What a minibinder needs to bind a Vibrionaceae STAS-like domain

How can a small helical protein grip a surface made mostly of loops, where greasy side chains, charged groups and exposed backbone lie side by side? Covering the greasy parts releases water, but any polar group covered along with them needs a new partner. This is the problem that a STAS-like domain-containing protein from Vibrionaceae poses for a 94-residue minibinder. All the structures and binding effects described here are computed, and none is measured.

Target sequence: MKKKINVIKEFNEIPYGRYRFDAPGCEKTSGEIFREQFIRPILEDLTLEKLIIDFSDESLYGRSFLSEAIGGLIRKAYITKDEMAKKVEFIYPKETNQVQILVELSISESIYNSEPIGYEPDPTRNGTTNL

Starting binder sequence: SEADKFTGLSKEQLEEIAKQLVELLMNPDLTIEQAKEKFLEKSKDFSQAGRNFAQYIVDRLFAPEVTGDKDKANDAVQFALSQAVEAARAAQAQ

This is the structural model for those sequences.
């Protein structure tokens, strides 16, 4: 199976925040919610050959959103770095390389299984804004 | 409401204004205060609605939780943008 998700068209037109509790609206906009509700169910499908995550319709993604949505896949042990390189592809906005830099940094800095099932984030320890 | 002063702007216009501040915030040579000052200087060339939105965003960078942390400042800009787009659409749907 091959799947493509356009972030702006299918998830949220203005994604922001790391966790669902960071600010009003983050229960619909955050990297945690995108990871858990859109990405994770697709990765659990054993017939998956390729997932394409398309960031190209917008360039305003923040580091918190990208780190939690993509790096969080590795930190929660939903996928290894090697398996991500084989099964996941990203499309980036052409007007800037910043989204690509942040996604690649998020992958490279994430430690596999460092935030396992049962981990509860603490906004005051994780630097998450309280908007 | 405070959004009344920029509800005539489209999502794309609001995004373009917000993008200019985000780009300044991402410059490692600038503090958040310097990015704000440069953004407000650039905003003098915006329409009146654009200047009103520029001030709306900047006011949200002075919240205590955003001092010194550019990731938090970026989140604040994007939250303000989300609220502004929602307000503009509600006003235009009447």
């Amino acid at each position: 199976m091959k799947k493509k998700i356009n972030v702006i068209k299918e998830f949220n037109e203005i994604p922001y925040g790391r966790y669902r509790f960071d600010a009003p609206g983050c229960e619909k906009t955050s990297g945690e919610i995108f990871r858990e509700q859109f990405i994770r169910p697709i990765l659990e499908d054993l017939t998956l050959e390729k997932l394409i995550i398309d960031f190209s319709d917008e360039s305003l993604y923040g580091r918190s959103f990208l780190s939690e949505a993509i790096g969080g896949l590795i930190r929660k042990a939903y996928i290894t770095k090697d398996e991500m390189a084989k099964k996941v592809e990203f499309i980036y906005p052409k007007e800037t390389n910043q989204v690509q830099i942040l996604v690649e940094l998020s992958i490279s800095e994430s430690i596999y299984n460092s935030e396992p099932i049962g981990y509860e984030p603490d906004p005051t320890r994780n630097g998450t804004t309280n908007l | 409401s405070e959004a009344d002063k920029f509800t005539g702007l489209s999502k794309e216009q609001l995004e373009e204004i917000a993008k200019q501040l985000v780009e300044l915030l991402m410059n490692p040579d600038l503090t958040i205060e310097q990015a704000k000052e440069k953004f407000l200087e650039k905003s003098k060339d915006f329409s009146q609605a654009g200047r009103n939105f520029a001030q709306y965003i900047v006011d949200r960078l002075f919240a205590p939780e955003v001092t010194g942390d550019k990731d938090k400042a970026n989140d604040a800009v994007q939250f303000a943008l989300s609220q502004a787009v929602e307000a503009a659409r509600a006003a235009q749907a009447q």

The binder initially uses helices 1 and 4 to meet the target around Glu13 to Tyr16 and Leu60 to Ser64. Every mutation is in the binder. Each design is made from, and compared with, the best design so far, which at first is the starting sequence.

1. Following p.Arg60Gln, how does the binder compare with the starting design? It is predicted to bind comparably, and the mutation is not kept. Binder position 60 lies in helix 3, where neither arginine nor glutamine keeps in touch with the target. Removing a charge away from the interface seems to matter little.

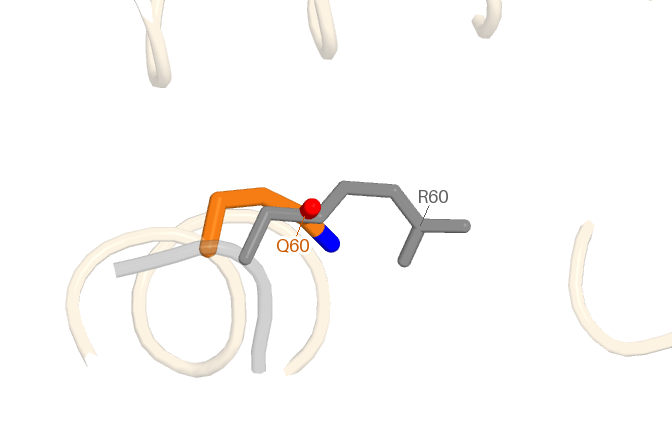
Close-up of p.Arg60Gln, with the old side chain gray and the new one orange; target residues, blue in these close-ups, are too distant to appear here. Each close-up shows one of several predicted models, with close polar atoms joined by dashes; the text goes by what most predictions agree on, which may be fewer bonds.

2. Is p.Gln78Glu worth making? Probably not; binding is predicted to fall, and it is dropped. In helix 4, the binder's Gln78 rests against target Tyr16 and hydrogen-bonds to the backbone of target Leu60. The glutamate variant cannot be placed reliably, so its contacts are unknown. The two side chains have nearly the same shape, which suggests that a negative charge is costly in this partly greasy spot.

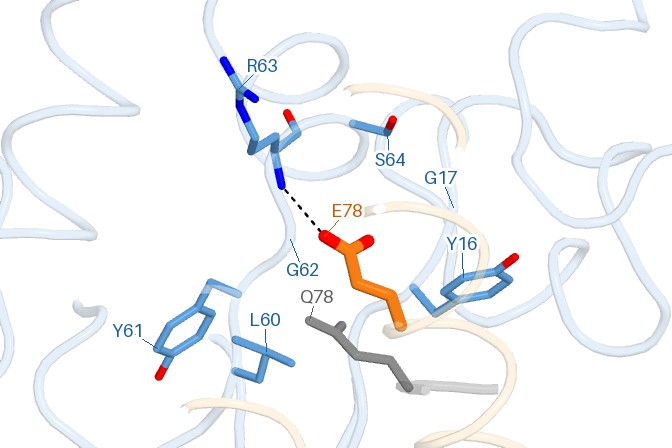
Close-up of p.Gln78Glu among target residues including Tyr16, Leu60 and Gly62.

3. What consequence do p.Lys11Asn, p.Lys19His, p.Met26Asp and p.Val66Ile together have for binding? Predicted binding becomes much weaker, and none is kept. Along binder helix 1, Lys11 lies against target Glu13, Lys19 against target Leu60 and Met26 against target Gln98, while the binder's loop residue Val66 only grazes target Leu131. No dependable arrangement emerges for the variant. Replacing long, flexible side chains along one helix may remove support, but no single mutation can be blamed.

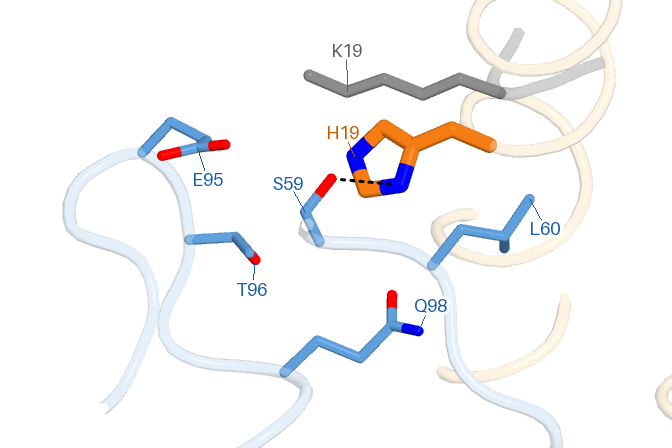
Close-up of p.Lys19His with target Ser59, Leu60, Glu95, Thr96 and Gln98.

4. Which better describes the variant with p.Asp69Ser, p.Phe79Leu, p.Leu81Pro and p.Ser82Asp: a stronger binder or a weaker one? A much weaker one, by prediction, so it is discarded. The binder's loop residue Asp69 has no lasting contact, but in helix 4 Phe79 meets target Tyr16, Pro24 and Leu131, Leu81 meets target Ile14, and Ser82 meets target Ile14 and Tyr16. The variant's placement is uncertain. Proline tends to break helices and aspartate is poorly suited to a greasy surface, so either could contribute.

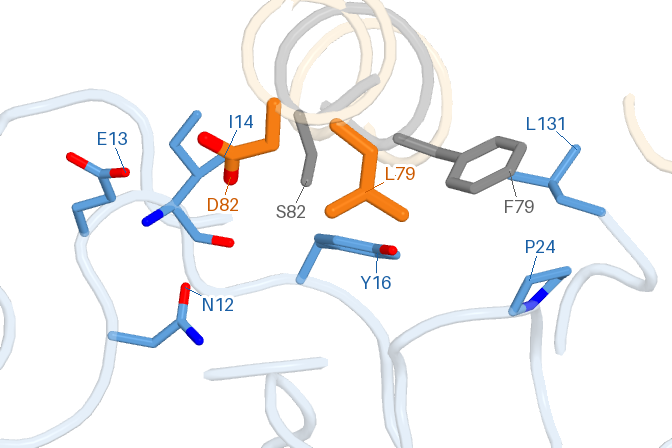
Close-up of p.Phe79Leu and p.Ser82Asp near target Ile14, Tyr16, Pro24 and Leu131, with the variant laid onto the earlier design's pose.

5. Following p.Ala63Ser, p.Asn74Gln, p.Gln78Leu and p.Ser82Ala, how does the binder compare with the best design so far? It is predicted to bind far better, and all four are carried forward. At binder position 78, leucine gives up glutamine's hydrogen bond and nestles among target Ile14, Tyr16 and Leu60. Where the binder's Asn74 only brushes target Gly62, the longer Gln74 sits against it and hydrogen-bonds to the backbone of target Arg63. The binder's Ala82 touches target Ile14 and Tyr16 more lightly than serine does, and its loop position 63 stays out of contact.

The whole binder also shifts: its Met26 reaches target Leu102, its Lys11 and Val22 lose contacts, and its Glu15 moves away from the like charge of target Glu58. Better greasy packing beside a new hydrogen bond plausibly explains the gain, though the credit belongs to the group.

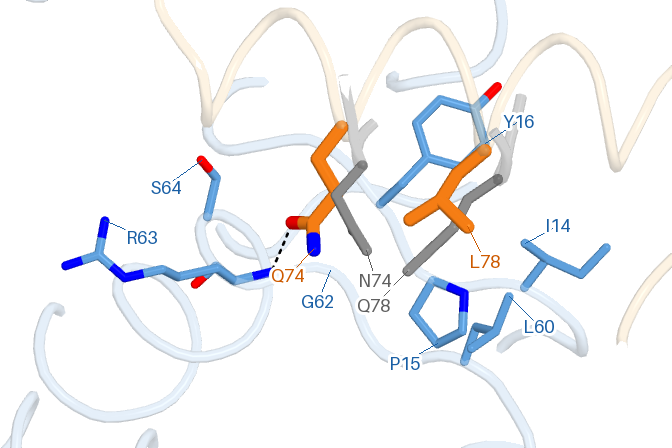
Close-up of p.Gln78Leu and p.Asn74Gln with target Ile14, Tyr16, Leu60, Gly62 and Arg63.

6. Would p.Asp71Thr be worthwhile? Probably not; a fall in binding is predicted, so aspartate stays. In helix 4, the binder's Asp71 forms a salt bridge with target Arg63, whereas neutral threonine only skims target Arg63 and Ser64. Contacts gained by the binder's Lys11 and Asp75 apparently do not make up for the lost charge pair.

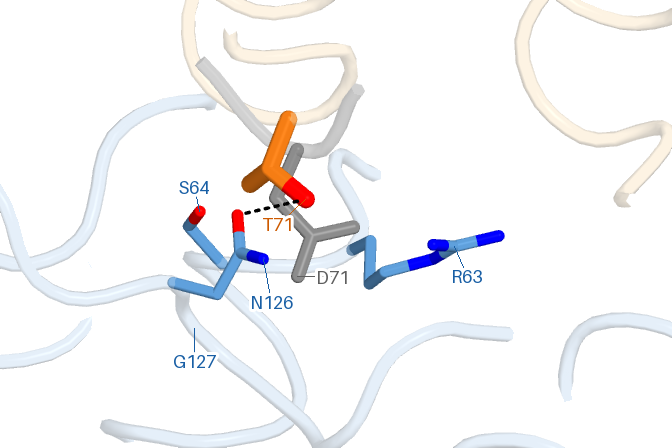
Close-up of p.Asp71Thr beside target Arg63 and Ser64.

7. What does p.Asp75His do to binding? Binding becomes much weaker in the prediction, and the mutation is rejected. The binder's Asp75, in helix 4, hydrogen-bonds to the backbone of target Gly17, despite lying near the like charge of target Asp22. Histidine removes that repulsion and leans on target Tyr16 and Gly17, but loses the hydrogen bond. A compact acceptor seems to suit this spot better than a bulky ring.

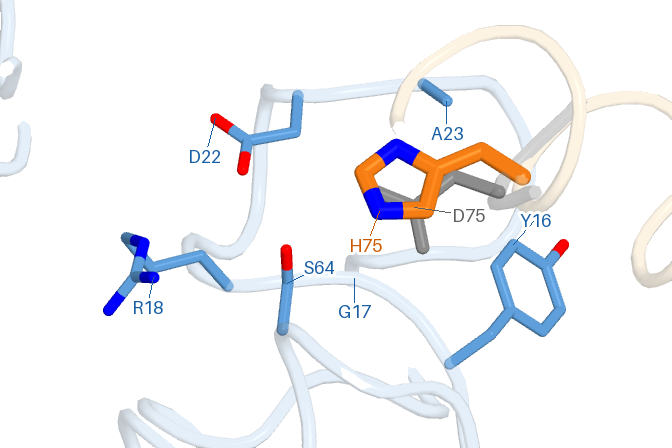
Close-up of p.Asp75His with target Tyr16, Gly17, Asp22 and Ser64.

8. Is the p.Glu15Met variant a stronger binder than the best design so far, or a weaker one? It is predicted to be stronger, and Met15 is carried forward. Glutamate at this helix 1 position makes only glancing contact with target Ile14, Ser59 and Leu60. Methionine settles against target Ile14, Glu58 and Leu60, probably because a flexible, uncharged chain suits greasy residues with an acidic neighbor. The binder's Val22 also regains target Leu60, while its Lys19 leaves that residue to hydrogen-bond with target Ser59.

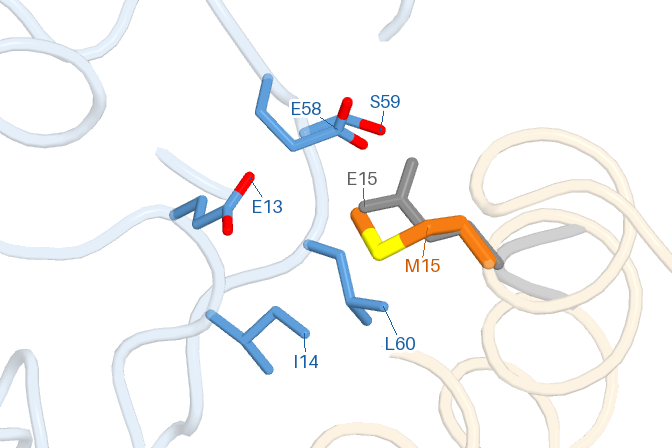
Close-up of p.Glu15Met with target Ile14, Glu58, Ser59 and Leu60.

9. After p.Lys11Glu, p.Lys19Gly, p.Ala76Glu and p.Phe79Leu, how does the binder compare? Its predicted binding is about the same, and none is adopted. Binder position 11 loses its salt bridge to target Glu13, and position 19 loses both its hydrogen bond to target Ser59 and a salt bridge to target Glu95. The binder's Leu79 keeps target Tyr16 but lacks phenylalanine's contact with target Pro24, and binder position 76 touches nothing steadily either way. Gains elsewhere, including a hydrogen bond from binder Asp75 to target Ser64, may compensate, but the contacts do not clearly explain the tie.

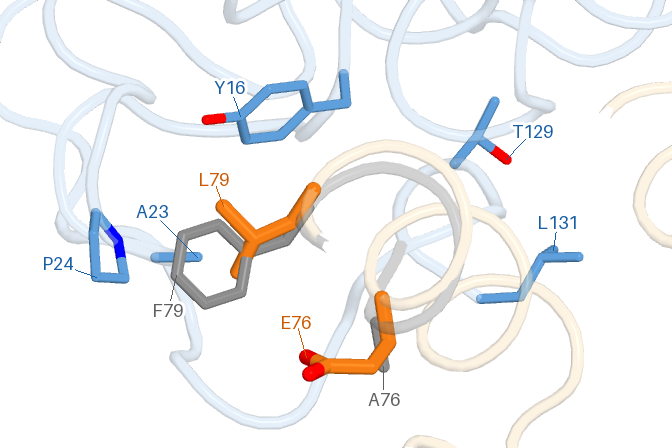
Close-up of p.Phe79Leu and p.Ala76Glu near target Tyr16, Ala23 and Pro24.

10. Is it worth combining p.Glu65Asn, p.Asp75Glu, p.Leu78Ile and p.Phe79Asn? Probably not; predicted binding falls sharply, and the set is dropped. The binder's Glu75 trades aspartate's bond to target Gly17 for bonds to the backbone of target Arg63 and Ser64. Its Ile78 keeps target Tyr16 and Leu60 but exchanges target Ile14 for Tyr61, and its Asn79 loses target Pro24. In a binder loop, Asn65 adds a backbone hydrogen bond to target Asn130, which glutamate only rests against. The binder's Met15 also leaves target Ile14 and Leu60, so the new bonds seem not to repay the disturbed packing. The individual effects cannot be separated.

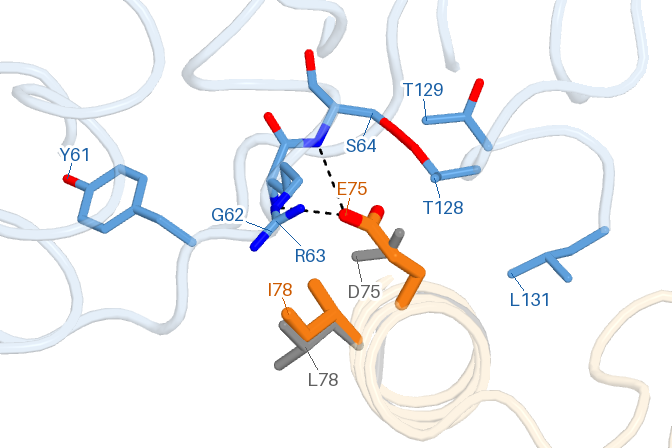
Close-up of p.Asp75Glu and p.Leu78Ile near target Tyr61, Gly62, Arg63 and Ser64, with the old binder laid onto the new pose.

11. What consequence does p.Lys11Val have? Binding is predicted to weaken, so lysine stays. The binder's Lys11 pairs with target Glu13, while valine makes no lasting contact, and the binder's Met15 slips off target Leu60. The lost salt bridge may contribute, but design 9 loses it too, amid other mutations, without a net cost. Valine's poorer fit to a helix could also matter.

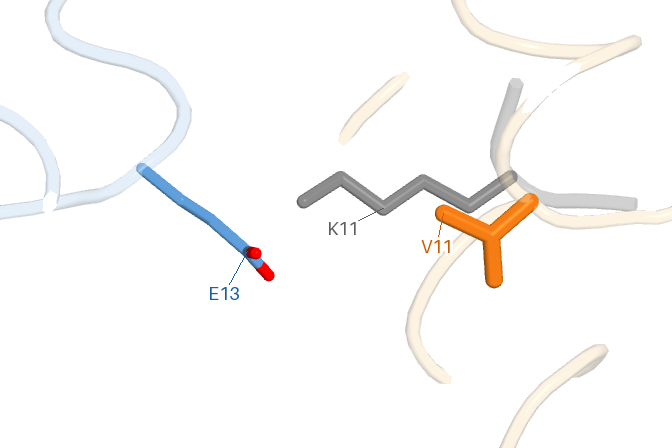
Close-up of p.Lys11Val with target Glu13.

12. Which better describes the p.Phe79Arg variant, stronger or weaker? Stronger, according to the prediction, and Arg79 is carried forward. The binder's Phe79 lies against target Tyr16 and Pro24. Arginine keeps both, adds target Ala23 and hydrogen-bonds to the backbone of target Pro24. Its long stem can apparently do the ring's packing while its tip supplies a donor that phenylalanine lacks. Elsewhere, the binder's Met26 gains target Gly62 and its Leu78 loses target Ile14.

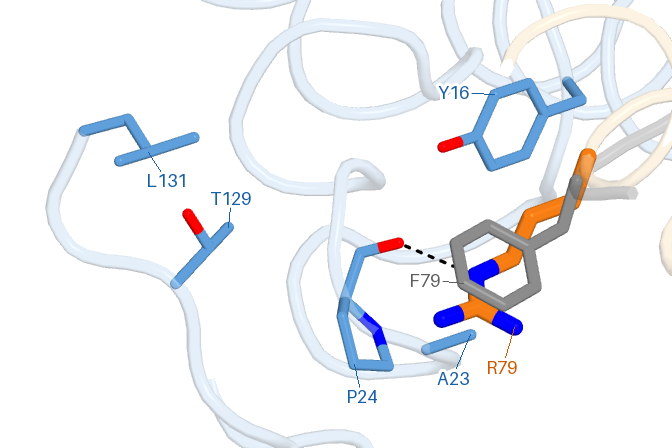
Close-up of p.Phe79Arg with target Tyr16, Ala23 and Pro24.

13. Following p.Lys72Ser, how does the binder compare with the best design so far? It is expected to bind comparably, and the mutation is not kept. Although binder position 72 belongs to helix 4, neither lysine nor serine holds a contact with the target there. The binder's Glu65 newly touches target Ala23, with no evident benefit.

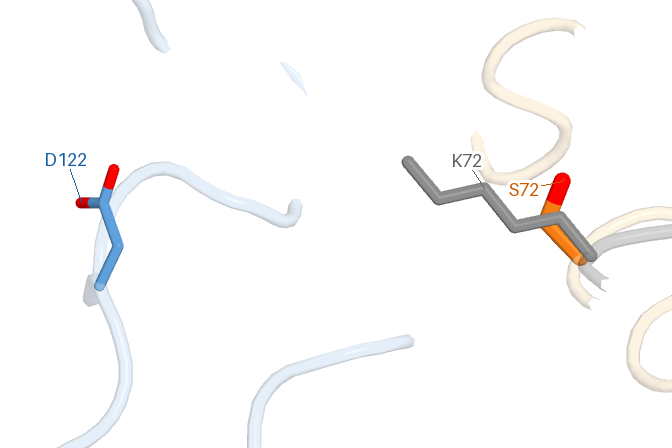
Close-up of p.Lys72Ser with target Asp122.

14. Are p.Met15Ile, p.Leu78Glu, p.Leu81Val and p.Ala82Gly worth making together? Probably not; a large loss of binding is predicted, and none is retained. The binder's Glu78 hydrogen-bonds to the backbone of target Gly62, but puts a charge where leucine lies against target Tyr16 and Leu60. Its Gly82 loses alanine's contact with target Tyr16 and hardly reaches target Ile14. Its Ile15 and Val81 both touch target Ile14 and Leu60, extending their predecessors' contacts, yet its Val22 and Met26 lose packing. The charge at position 78 is a suspect, as in design 2, although glycine could also loosen the helix.

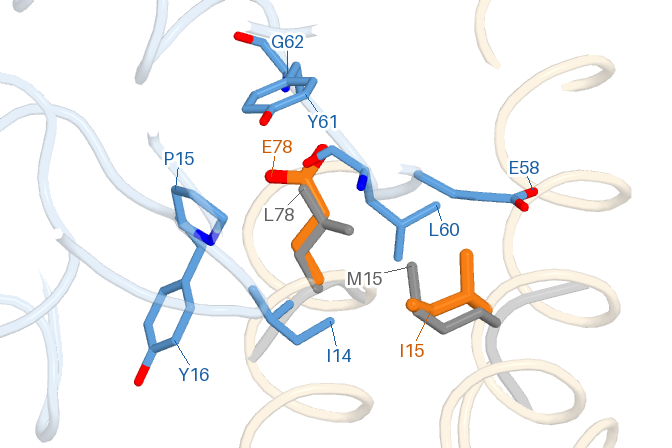
Close-up of p.Leu78Glu and p.Met15Ile with target Ile14, Tyr16, Glu58, Leu60 and Gly62.

15. What effect does p.Asp75Glu have on its own? Predicted binding becomes much weaker, so aspartate stays. Glutamate keeps the charge and the hydrogen bond to the backbone of target Gly17, but rests against target Gly127 instead of Gly17. The binder's Val22 and Met26 lose target Leu60 and Gly62, respectively. Taken with the histidine result, this suggests that size matters here: even one extra methylene may unsettle the fit.

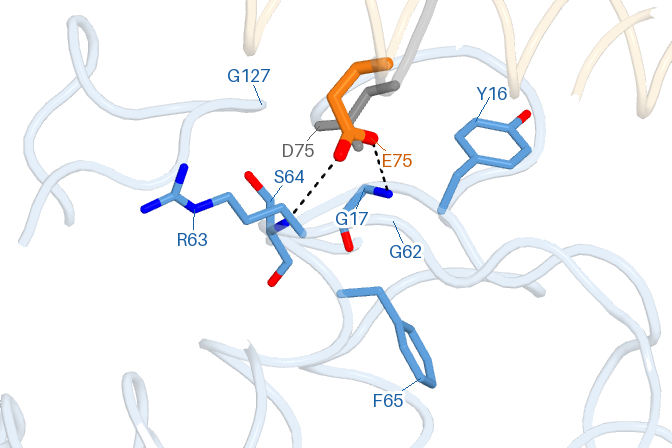
Close-up of p.Asp75Glu with target Tyr16, Gly17, Ser64 and Gly127.

16. Does p.Leu78Asn give a stronger binder or a weaker one? The prediction is a weaker one, and leucine is retained. Asparagine still touches target Tyr16 and hydrogen-bonds to the backbone of target Pro15 and Leu60, but gives up leucine's packing against the latter. The binder's Val22 and Met26 lose contacts too. Greasy bulk appears more valuable here than hydrogen bonds, which must first displace bonds to water.

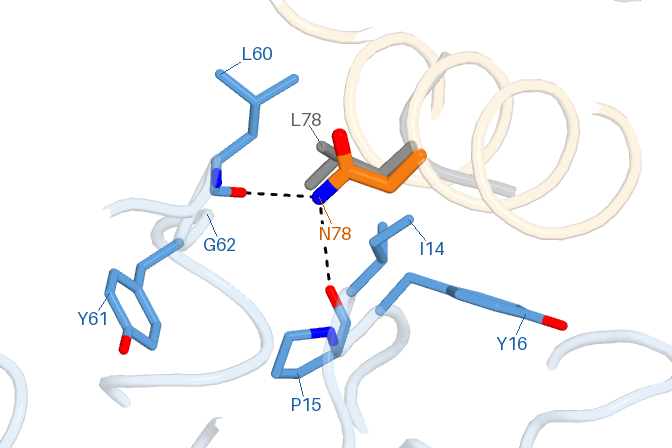
Close-up of p.Leu78Asn with target Pro15, Tyr16 and Leu60.

17. Following p.Leu81Met, how does the binder compare? It is predicted to bind about as well, so the mutation is not adopted. The binder's Leu81 lies against target Ile14, and methionine keeps that contact while also reaching target Leu60. Either greasy side chain seems adequate.

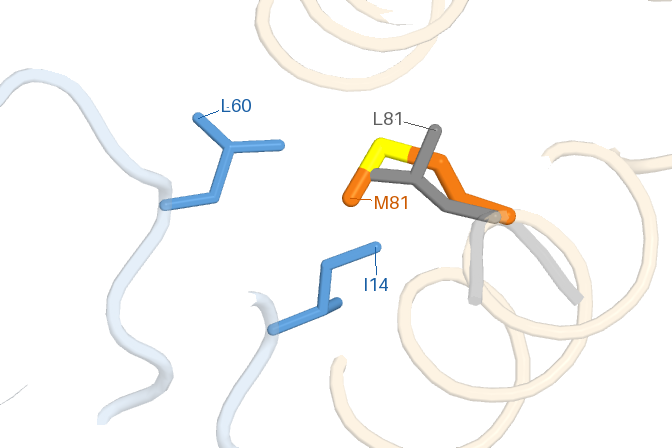
Close-up of p.Leu81Met with target Ile14 and Leu60.

The best design overall is design 12, which carries p.Glu15Met, p.Ala63Ser, p.Asn74Gln, p.Gln78Leu, p.Phe79Arg and p.Ser82Ala. It is predicted to bind far better than the starting design, and its interface is modelled with confidence.

Final binder sequence: SEADKFTGLSKEQLMEIAKQLVELLMNPDLTIEQAKEKFLEKSKDFSQAGRNFAQYIVDRLFSPEVTGDKDKAQDAVLRALAQAVEAARAAQAQ

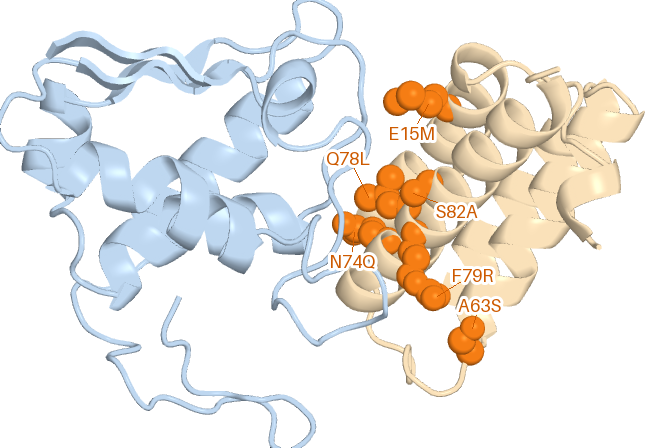
The whole final complex, with the target pale blue, the binder pale orange and the side chains that differ from the start shown as orange spheres.

So what does this target want from a binder? The predictions favor nonpolar cover for target Ile14, Tyr16 and Leu60, supplied in helix 4 by Leu78, leucine or methionine at 81, Ala82 and Val85. In binder helix 1 they favor methionine over glutamate at 15, beside target Glu58, with Val22 and Met26 extending the contact to target Leu60 and Leu102.

Around this patch they favor polar side chains of the right reach: binder Asp75 for the backbone of target Gly17, Arg79 for that of target Pro24, and Asp71 beside target Arg63. Binder Gln74 bonds to the backbone of target Arg63, and binder Lys11 and Arg89 pair with target Glu13, although Gln74 is introduced only in a group and Arg89 is never varied. The predictions disfavor glutamate or asparagine at binder position 78, the larger histidine or glutamate at 75, threonine at 71 and valine at 11. An added hydrogen bond seems most useful when it leaves the surrounding packing largely in place.